The target was an ADP-ribosylglycohydrolase family protein from Neisseriaceae: MNIPQTQNEDYGFFGTVALHHDEPQELWNAAVLGIAAATGESLEDAALFLDTRHGRHFADDVVGGLLNGLDGRAAVAAAVDRWLDWSFGKELARETGLPAGTPYLHGLVVVVAACH

The starting binder was this nanobody, numbered sequentially along its chain: QVQLVESGGGSVQAGGSLRLSCAASGTTSSINMYGWFRQAPGKEREGVAALKVRSGSTYYADSVKGRFTVSLDNAKNTVYLQMNSLKPEDTALYYCAAYQLRLGRSSTLYAKVYWGQGTQVTVSA

Computed backbone of the complex, before any changes:
């Protein structure tokens, strides 16, 4: 399997995790695979996502996991799960016409907000 | 894409039980979450239960906690809602939903939501 590389080591996901972890390439590889698996999109599209400012925000969640004592792979896995929950909650609120982040919005939004 | 077909609705006396089924077909391998929603006449649609496919985590509305259970048979791509101790206020059209995360053109994450057509549950006093 040939994992696409970051286009900018000083930006996005890679640049962010490099400030907090000795093996940013391992985290990058895990994140590309994790996002692609979670979305069903290509590895190339997952890598493009991680090179954006949204990838930087994803990296913030990974760093949070590291600071809470997770190892790198576990921190990435947890961040993927939180991003799924967060993205799901935003789209659910949009689909139902209710404000995003409402604590009791269909139960599902409350859980996503609490986990993020 | 994804098609959802609900079944198992019907009429039942208060205190009774029903099990709803939602069979998913199509490109189901990337579905991240299933949800059950309901809409009673004159009311807004509300979330009832949800299940995250990867973790198995479940979530419930306060009004149904302890009475309803959501589960998934991943081999059959079928999600269930076991409804026990039914009350007249549970009367509603129940919908299944499936959530698939996607990447957009601007490299943003968004959810695509698929809805079933609904199955009626009627609980008599």
């Amino acid at each position: 399997m040939n994992i696409p590389q970051t286009q900018n080591e000083d930006y996005g996901f890679f640049g962010t995790v490099a400030l907090h972890h000795d093996e940013p390439q391992e985290l990058w590889n895990a994140a590309v695979l994790g996002i692609a698996a979670a979305t069903g999109e290509s590895l190339e599209d997952a890598a493009l996502f991680l090179d954006t400012r949204h990838g930087r925000h994803f990296a913030d969640d990974v760093v949070g996991g590291l600071l809470n004592g997770l190892d790198g792979r576990a921190a990435v896995a947890a961040a993927v799960d939180r991003w799924l929950d967060w993205s799901f909650g935003k789209e659910l609120a949009r689909e139902t016409g209710l404000p995003a982040g409402t604590p009791y919005l269909h139960g599902l939004v409350v859980v996503v907000a609490a986990c993020h | 894409q994804v098609q959802l077909v609900e079944s198992g609705g019907g009429s039942v006396q208060a205190g009774g039980s029903l099990r709803l089924s939602c069979a998913a077909s199509g490109t189901t391998s990337s579905i991240n979450m299933y949800g059950w929603f309901r809409q009673a006449p004159g009311k807004e649609r509300e979330g009832v239960a949800a299940l995250k496919v990867r973790s198995g985590s479940t979530y419930y509305a306060d009004s149904v906690k302890g009475r309803f259970t959501v589960s998934l048979d991943n081999a059959k791509n079928t999600v269930y809602l076991q409804m026990n101790s039914l009350k007249p206020e549970d009367t509603a059209l129940y919908y299944c939903a499936a959530y698939q995360l996607r990447l957009g053109r601007s490299s943003t994450l968004y959810a695509k939501v698929y809805w079933g057509q609904g199955t009626q549950v009627t609980v008599s006093a």

None of these binders was made or tested, so every structure and outcome here is a computed prediction.

## Variant 1: L103E/L109P

We began in the binder's CDR3 loop with L103E/L109P. L103 lay against target T39, E41, D45 and F49, and L109 against target F49 and W83. Should the binder carry both mutations, the prediction went, its affinity would fall, so the starting design stayed. No reliable binding arrangement emerged. A glutamate near two acidic target residues, or a proline constraining the loop, could have been responsible.

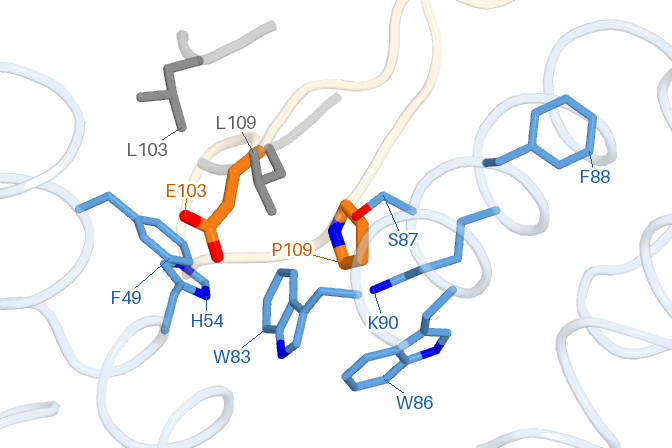
L103E/L109P laid onto the earlier design's pose near target F49, H54 and W83, with old side chains gray, new ones orange and target residues blue. Here and below, any dashes link polar atoms that lie close in one sampled model; the description keeps to bonds found in a majority of the models.

## Variant 2: Y59R/L103F

Y59R/L103F changed L103 again, along with a CDR2 tyrosine that grazed target D85. Judged against the starting design, the pair weakened predicted binding and was dropped. The binder's placement was uncertain, leaving no contacts to explain why.

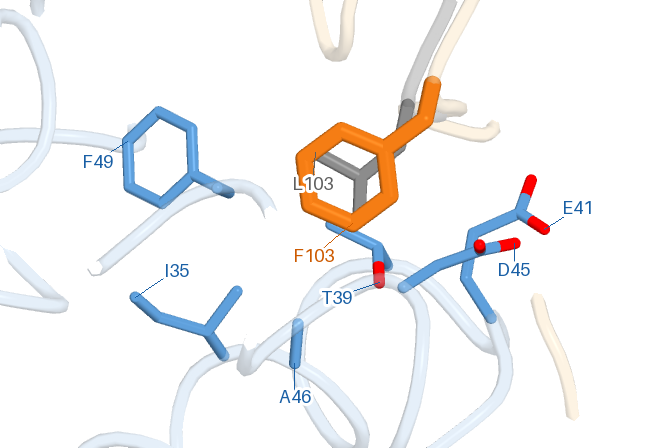
L103F beside target T39, E41, D45 and F49.

## Variant 3: L109S/V113I

L109S/V113I replaced the leucine on target F49 and W83, plus a CDR3 valine with no lasting target contact. For this pair, predicted binding improved greatly, making it the best design so far.

The binder shifted, and its I113 packed against target F88, E91, L92 and E95, while S109 only brushed the leucine's old partners. Binder W115 gained a hydrogen bond to target E95, and binder L101 reached target W83. Isoleucine's extra carbon may have filled out a hydrophobic patch, though neither mutation was tried alone.

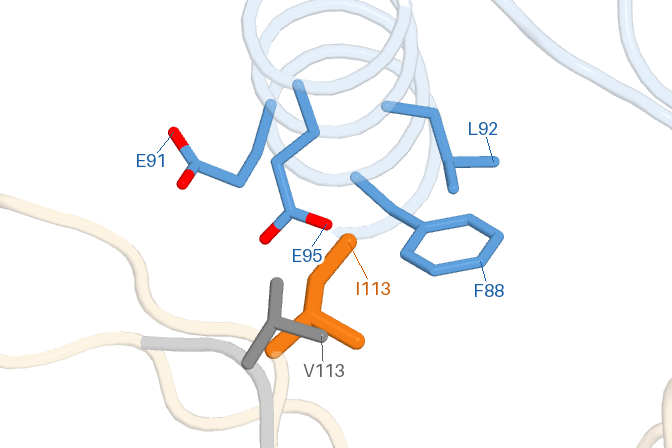
V113I beside target F88, E91, L92 and E95.

## Variant 4: A111P/I113Y

On that new background, A111P/I113Y replaced the isoleucine and an alanine resting on target E91. Given these mutations, the binder was expected to bind far worse, and neither was kept. It shifted again, with both new residues touching target E91 and Y113 retaining target F88 but losing L92 and E95. The tyrosine may have been too bulky, or the proline too restrictive.

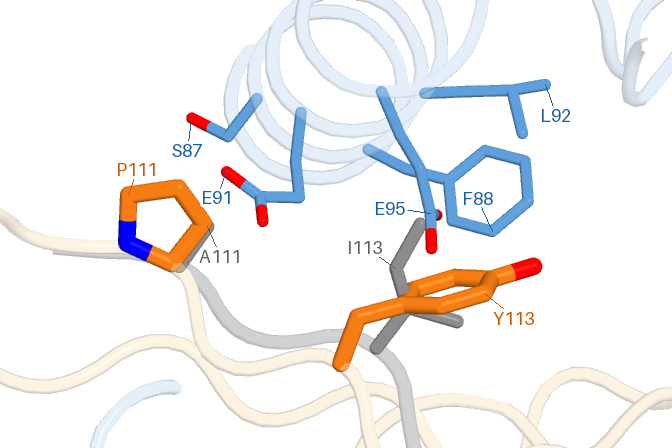
A111P/I113Y near target F88, E91, L92 and E95.

## Variant 5: S109F

Next, S109F replaced the serine that skimmed target F49 and W83. With it introduced, modelled affinity fell, so serine stayed. Yet the ring packed against target I35, T39, F49 and W83. The contacts did not explain the loss, a reminder that touching more of the target guarantees nothing.

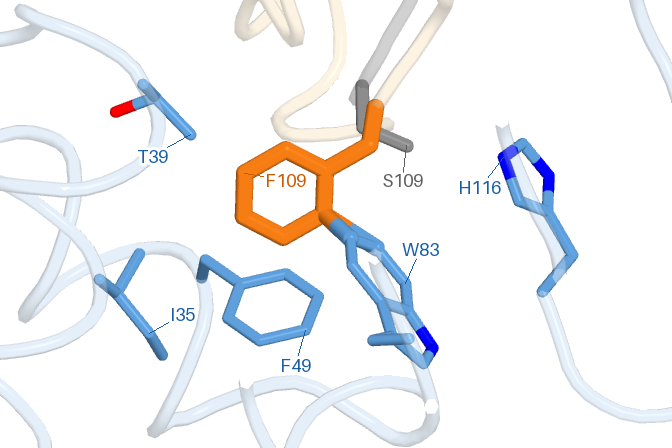
S109F among target I35, T39, F49 and W83.

## Variant 6: S30G

Over in CDR1, S30G removed a side chain that scarcely met target T39. Should the binder carry it, affinity was predicted to hold about steady, and it was not adopted. Glycine only grazed target A38, T39 and G40, suggesting that the serine had contributed little.

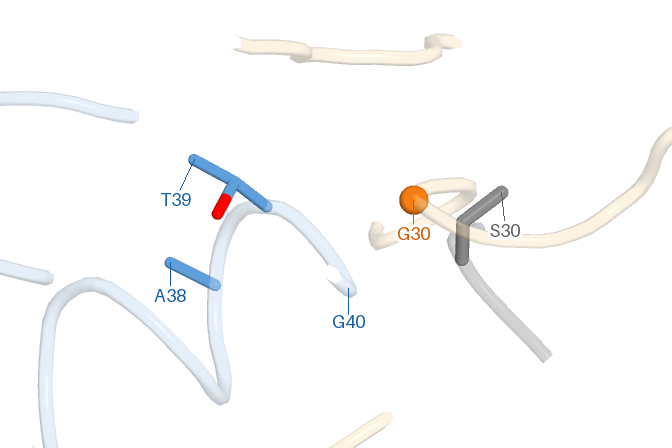
S30G near target A38, T39 and G40.

## Variant 7: Y99A

What about Y99A? This CDR3 tyrosine packed against target S87 and F88, hydrogen bonding to the former and to the latter's backbone. Judged against the best design so far, alanine left predicted binding about the same, and tyrosine stayed.

A99 still touched target F88, while binder S109 and A111 gained packing on target W83 and S87, respectively. Perhaps those gains compensated, or the hydrogen bonds had offered little over bonds to water.

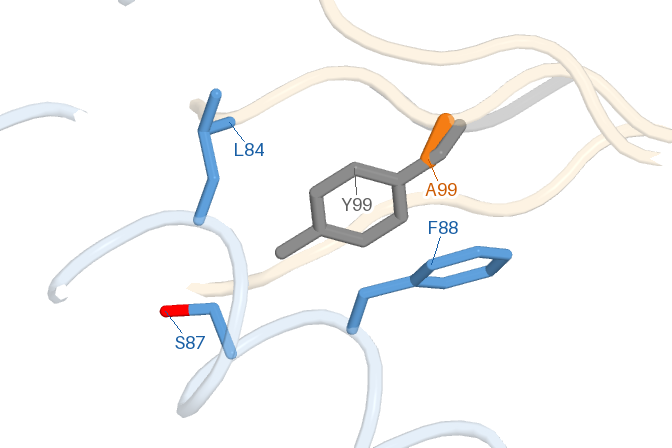
Y99A beside target L84, S87 and F88.

## Variant 8: L101S/L103I

L101S/L103I changed two CDR3 leucines, the first on target T39, W83, L84 and S87, the second on target T39, E41, D45 and F49. For this entry, computed binding deteriorated, and both leucines remained. I103 reached additional target residues, including I35 and W83, but S101 made only glancing contacts. Lost hydrophobic packing at 101 may have outweighed any gain.

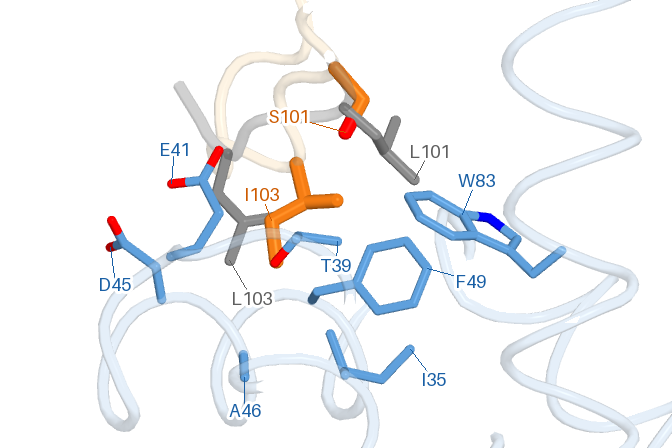
L101S/L103I near target I35, T39, E41, F49 and W83.

## Variant 9: Y99V

Y99V returned to the tyrosine on target S87 and F88. Given valine there, the binder was expected to bind better, and this became the best design so far.

V99 packed against target L84 and F88. Binder K52 also reached target L84, and binder S109 settled onto target F49 and W83. Valine plausibly offered more hydrophobic surface than alanine while leaving its neighbors more room than tyrosine.

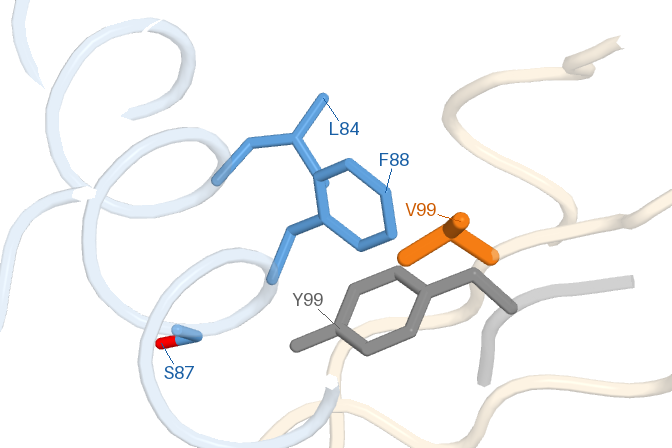
Y99V beside target L84, S87 and F88.

## Variant 10: L101F

L101F replaced a leucine that now touched target A38, W83 and L84. With the ring introduced, predicted affinity fell, so leucine stayed. F101 met target T39, L84, S87 and F88, but binder N32 and K52 lost their packing on target L84, and binder S109 lost target F49. The larger side chain may have displaced its neighbors.

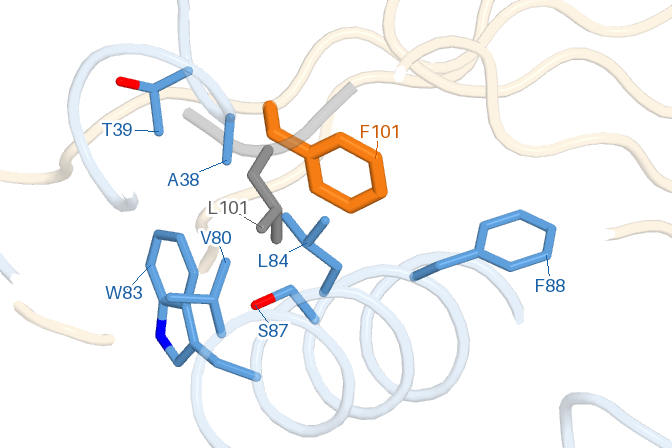
L101F among target T39, L84, S87 and F88.

## Variant 11: L101I/S109V

L101I/S109V changed that same leucine and the serine that packed against target F49 and W83, hydrogen bonding to the latter. Should the binder carry both, affinity was predicted to drop steeply, and the pair was set aside.

V109 kept the packing without the hydrogen bond, and I101 touched target W83, L84, S87 and F88. The binder shifted, and its N32, F37 and K52 each lost a contact. Branching close to the backbone, at either position, may have reshaped the loop.

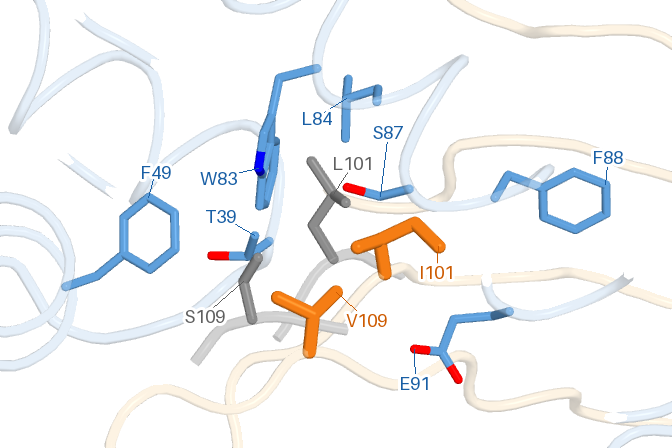
L101I/S109V near target F49, W83, L84 and F88.

## Variant 12: A111S/I113V

A111S/I113V altered the alanine, now on target S87, and the isoleucine on target F88, E91, L92 and E95. Judged against the best design so far, the pair greatly diminished modelled binding and was dropped.

S111 hydrogen bonded to the backbone of target S87, but V113 merely brushed target E91, and binder W115 lost its bond to target E95. This fitted the idea that isoleucine anchored the patch, although S111 could also have hurt.

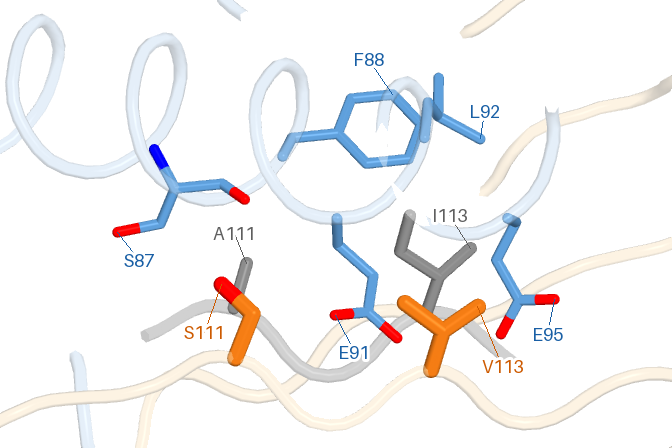
A111S/I113V near target S87, F88, E91 and E95.

## Variant 13: S109F/Y110T

S109F/Y110T replaced the serine on target F49 and W83, together with a tyrosine that grazed target S87. Here predicted binding improved, and both mutations joined the best design so far.

F109 packed against target I35, T39, F49, F58 and W83, while T110 still hardly met target S87. Binder T108 gained target H54, though binder L101 and L103 gave up some packing. Remember that S109F alone had lowered predicted affinity. The ring's value apparently depended on its surroundings, with T110, the intervening Y99V or both perhaps helping it fit. Y110T might also have helped in its own right.

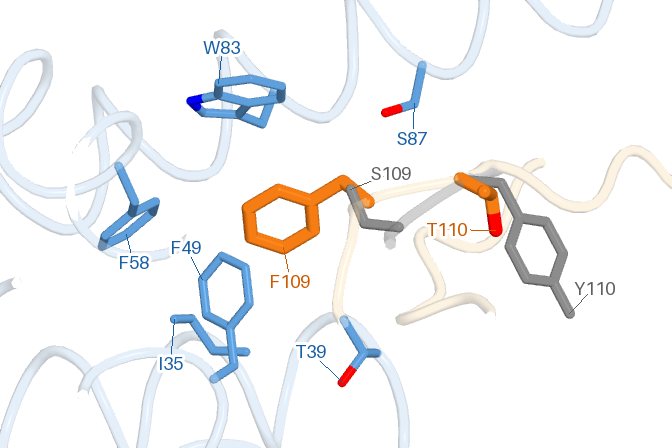
S109F/Y110T near target I35, F49, F58, W83 and S87.

## Variant 14: N32S/A111I

In N32S/A111I, the outgoing CDR1 asparagine hydrogen bonded to the backbone of target A38 and touched target L84, and the alanine sat on target S87. Given this pair, the binder was expected to bind much worse, so neither was kept. S32 retained the packing but lost the hydrogen bond, while I111 spread across target S87, F88 and E91. Either the missing bond or crowding at 111 could have been costly.

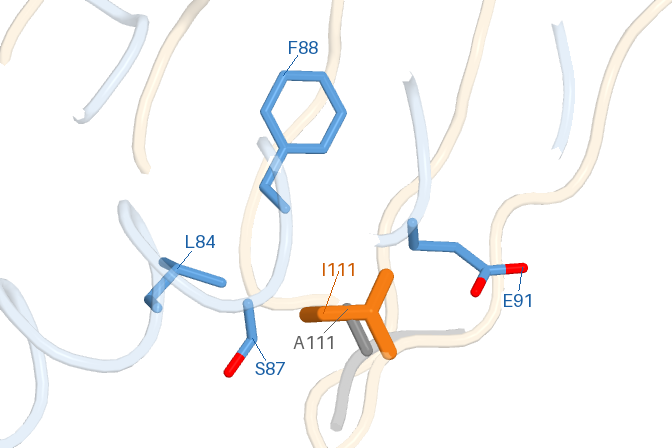
A111I beside target S87, F88 and E91.

## Variant 15: S30T/S106W

S30T/S106W changed two serines that lightly touched target A38 and H54, respectively. With both introduced, computed affinity fell, and the serines stayed. T30 packed against target T39, and the backbone of W106 hydrogen bonded to target H54, but binder F109 lost target T39. Those small changes gave no clear explanation.

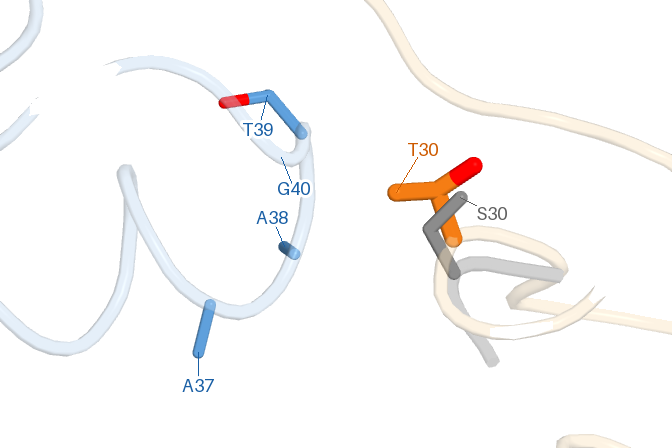
S30T near target A38, T39 and G40.

## What this target wanted

The best design overall came from variant 13. It carried Y99V/L109F/Y110T/V113I and was predicted to bind far better than the start: QVQLVESGGGSVQAGGSLRLSCAASGTTSSINMYGWFRQAPGKEREGVAALKVRSGSTYYADSVKGRFTVSLDNAKNTVYLQMNSLKPEDTALYYCAAVQLRLGRSSTFTAKIYWGQGTQVTVSA

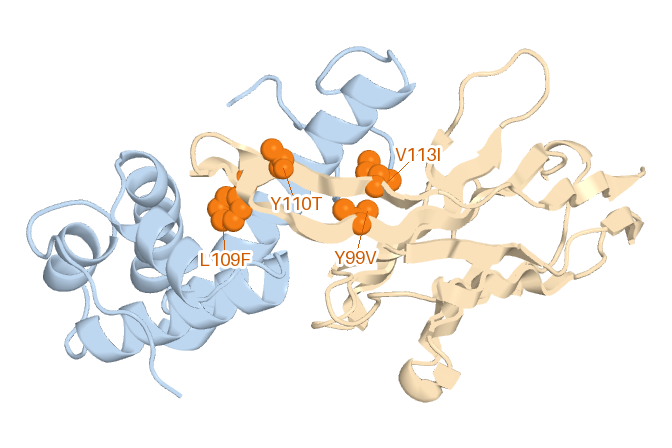
The whole final complex, with the target pale blue, the binder pale orange and side chains that differ from the start as orange spheres.

So what did the predictions favor? Mainly, they favored a CDR3 that laid well-fitted hydrophobic side chains across the target's helices. That meant a compact valine at 99 on target F88, leucine at 101 on target T39 and L84, and leucine at 103 on target E41 and F49. Isoleucine at 113 covered target F88, E91 and L92. Phenylalanine at 109 met the target's aromatic F49, F58 and W83, but was favored only alongside binder V99 and T110.

Polar contacts bordered this core: binder N32 to the backbone of target A38, binder K52 in salt bridges with target D81 and D85, and binder W115 to target E95.

The predictions argued against phenylalanine at binder position 101. Less certainly, since the mutations came in pairs, they discouraged other replacements of binder L101 and changes to N32, L103, A111 or I113. Throughout, they rewarded side chains that suited their neighbors more reliably than ones that simply added contacts.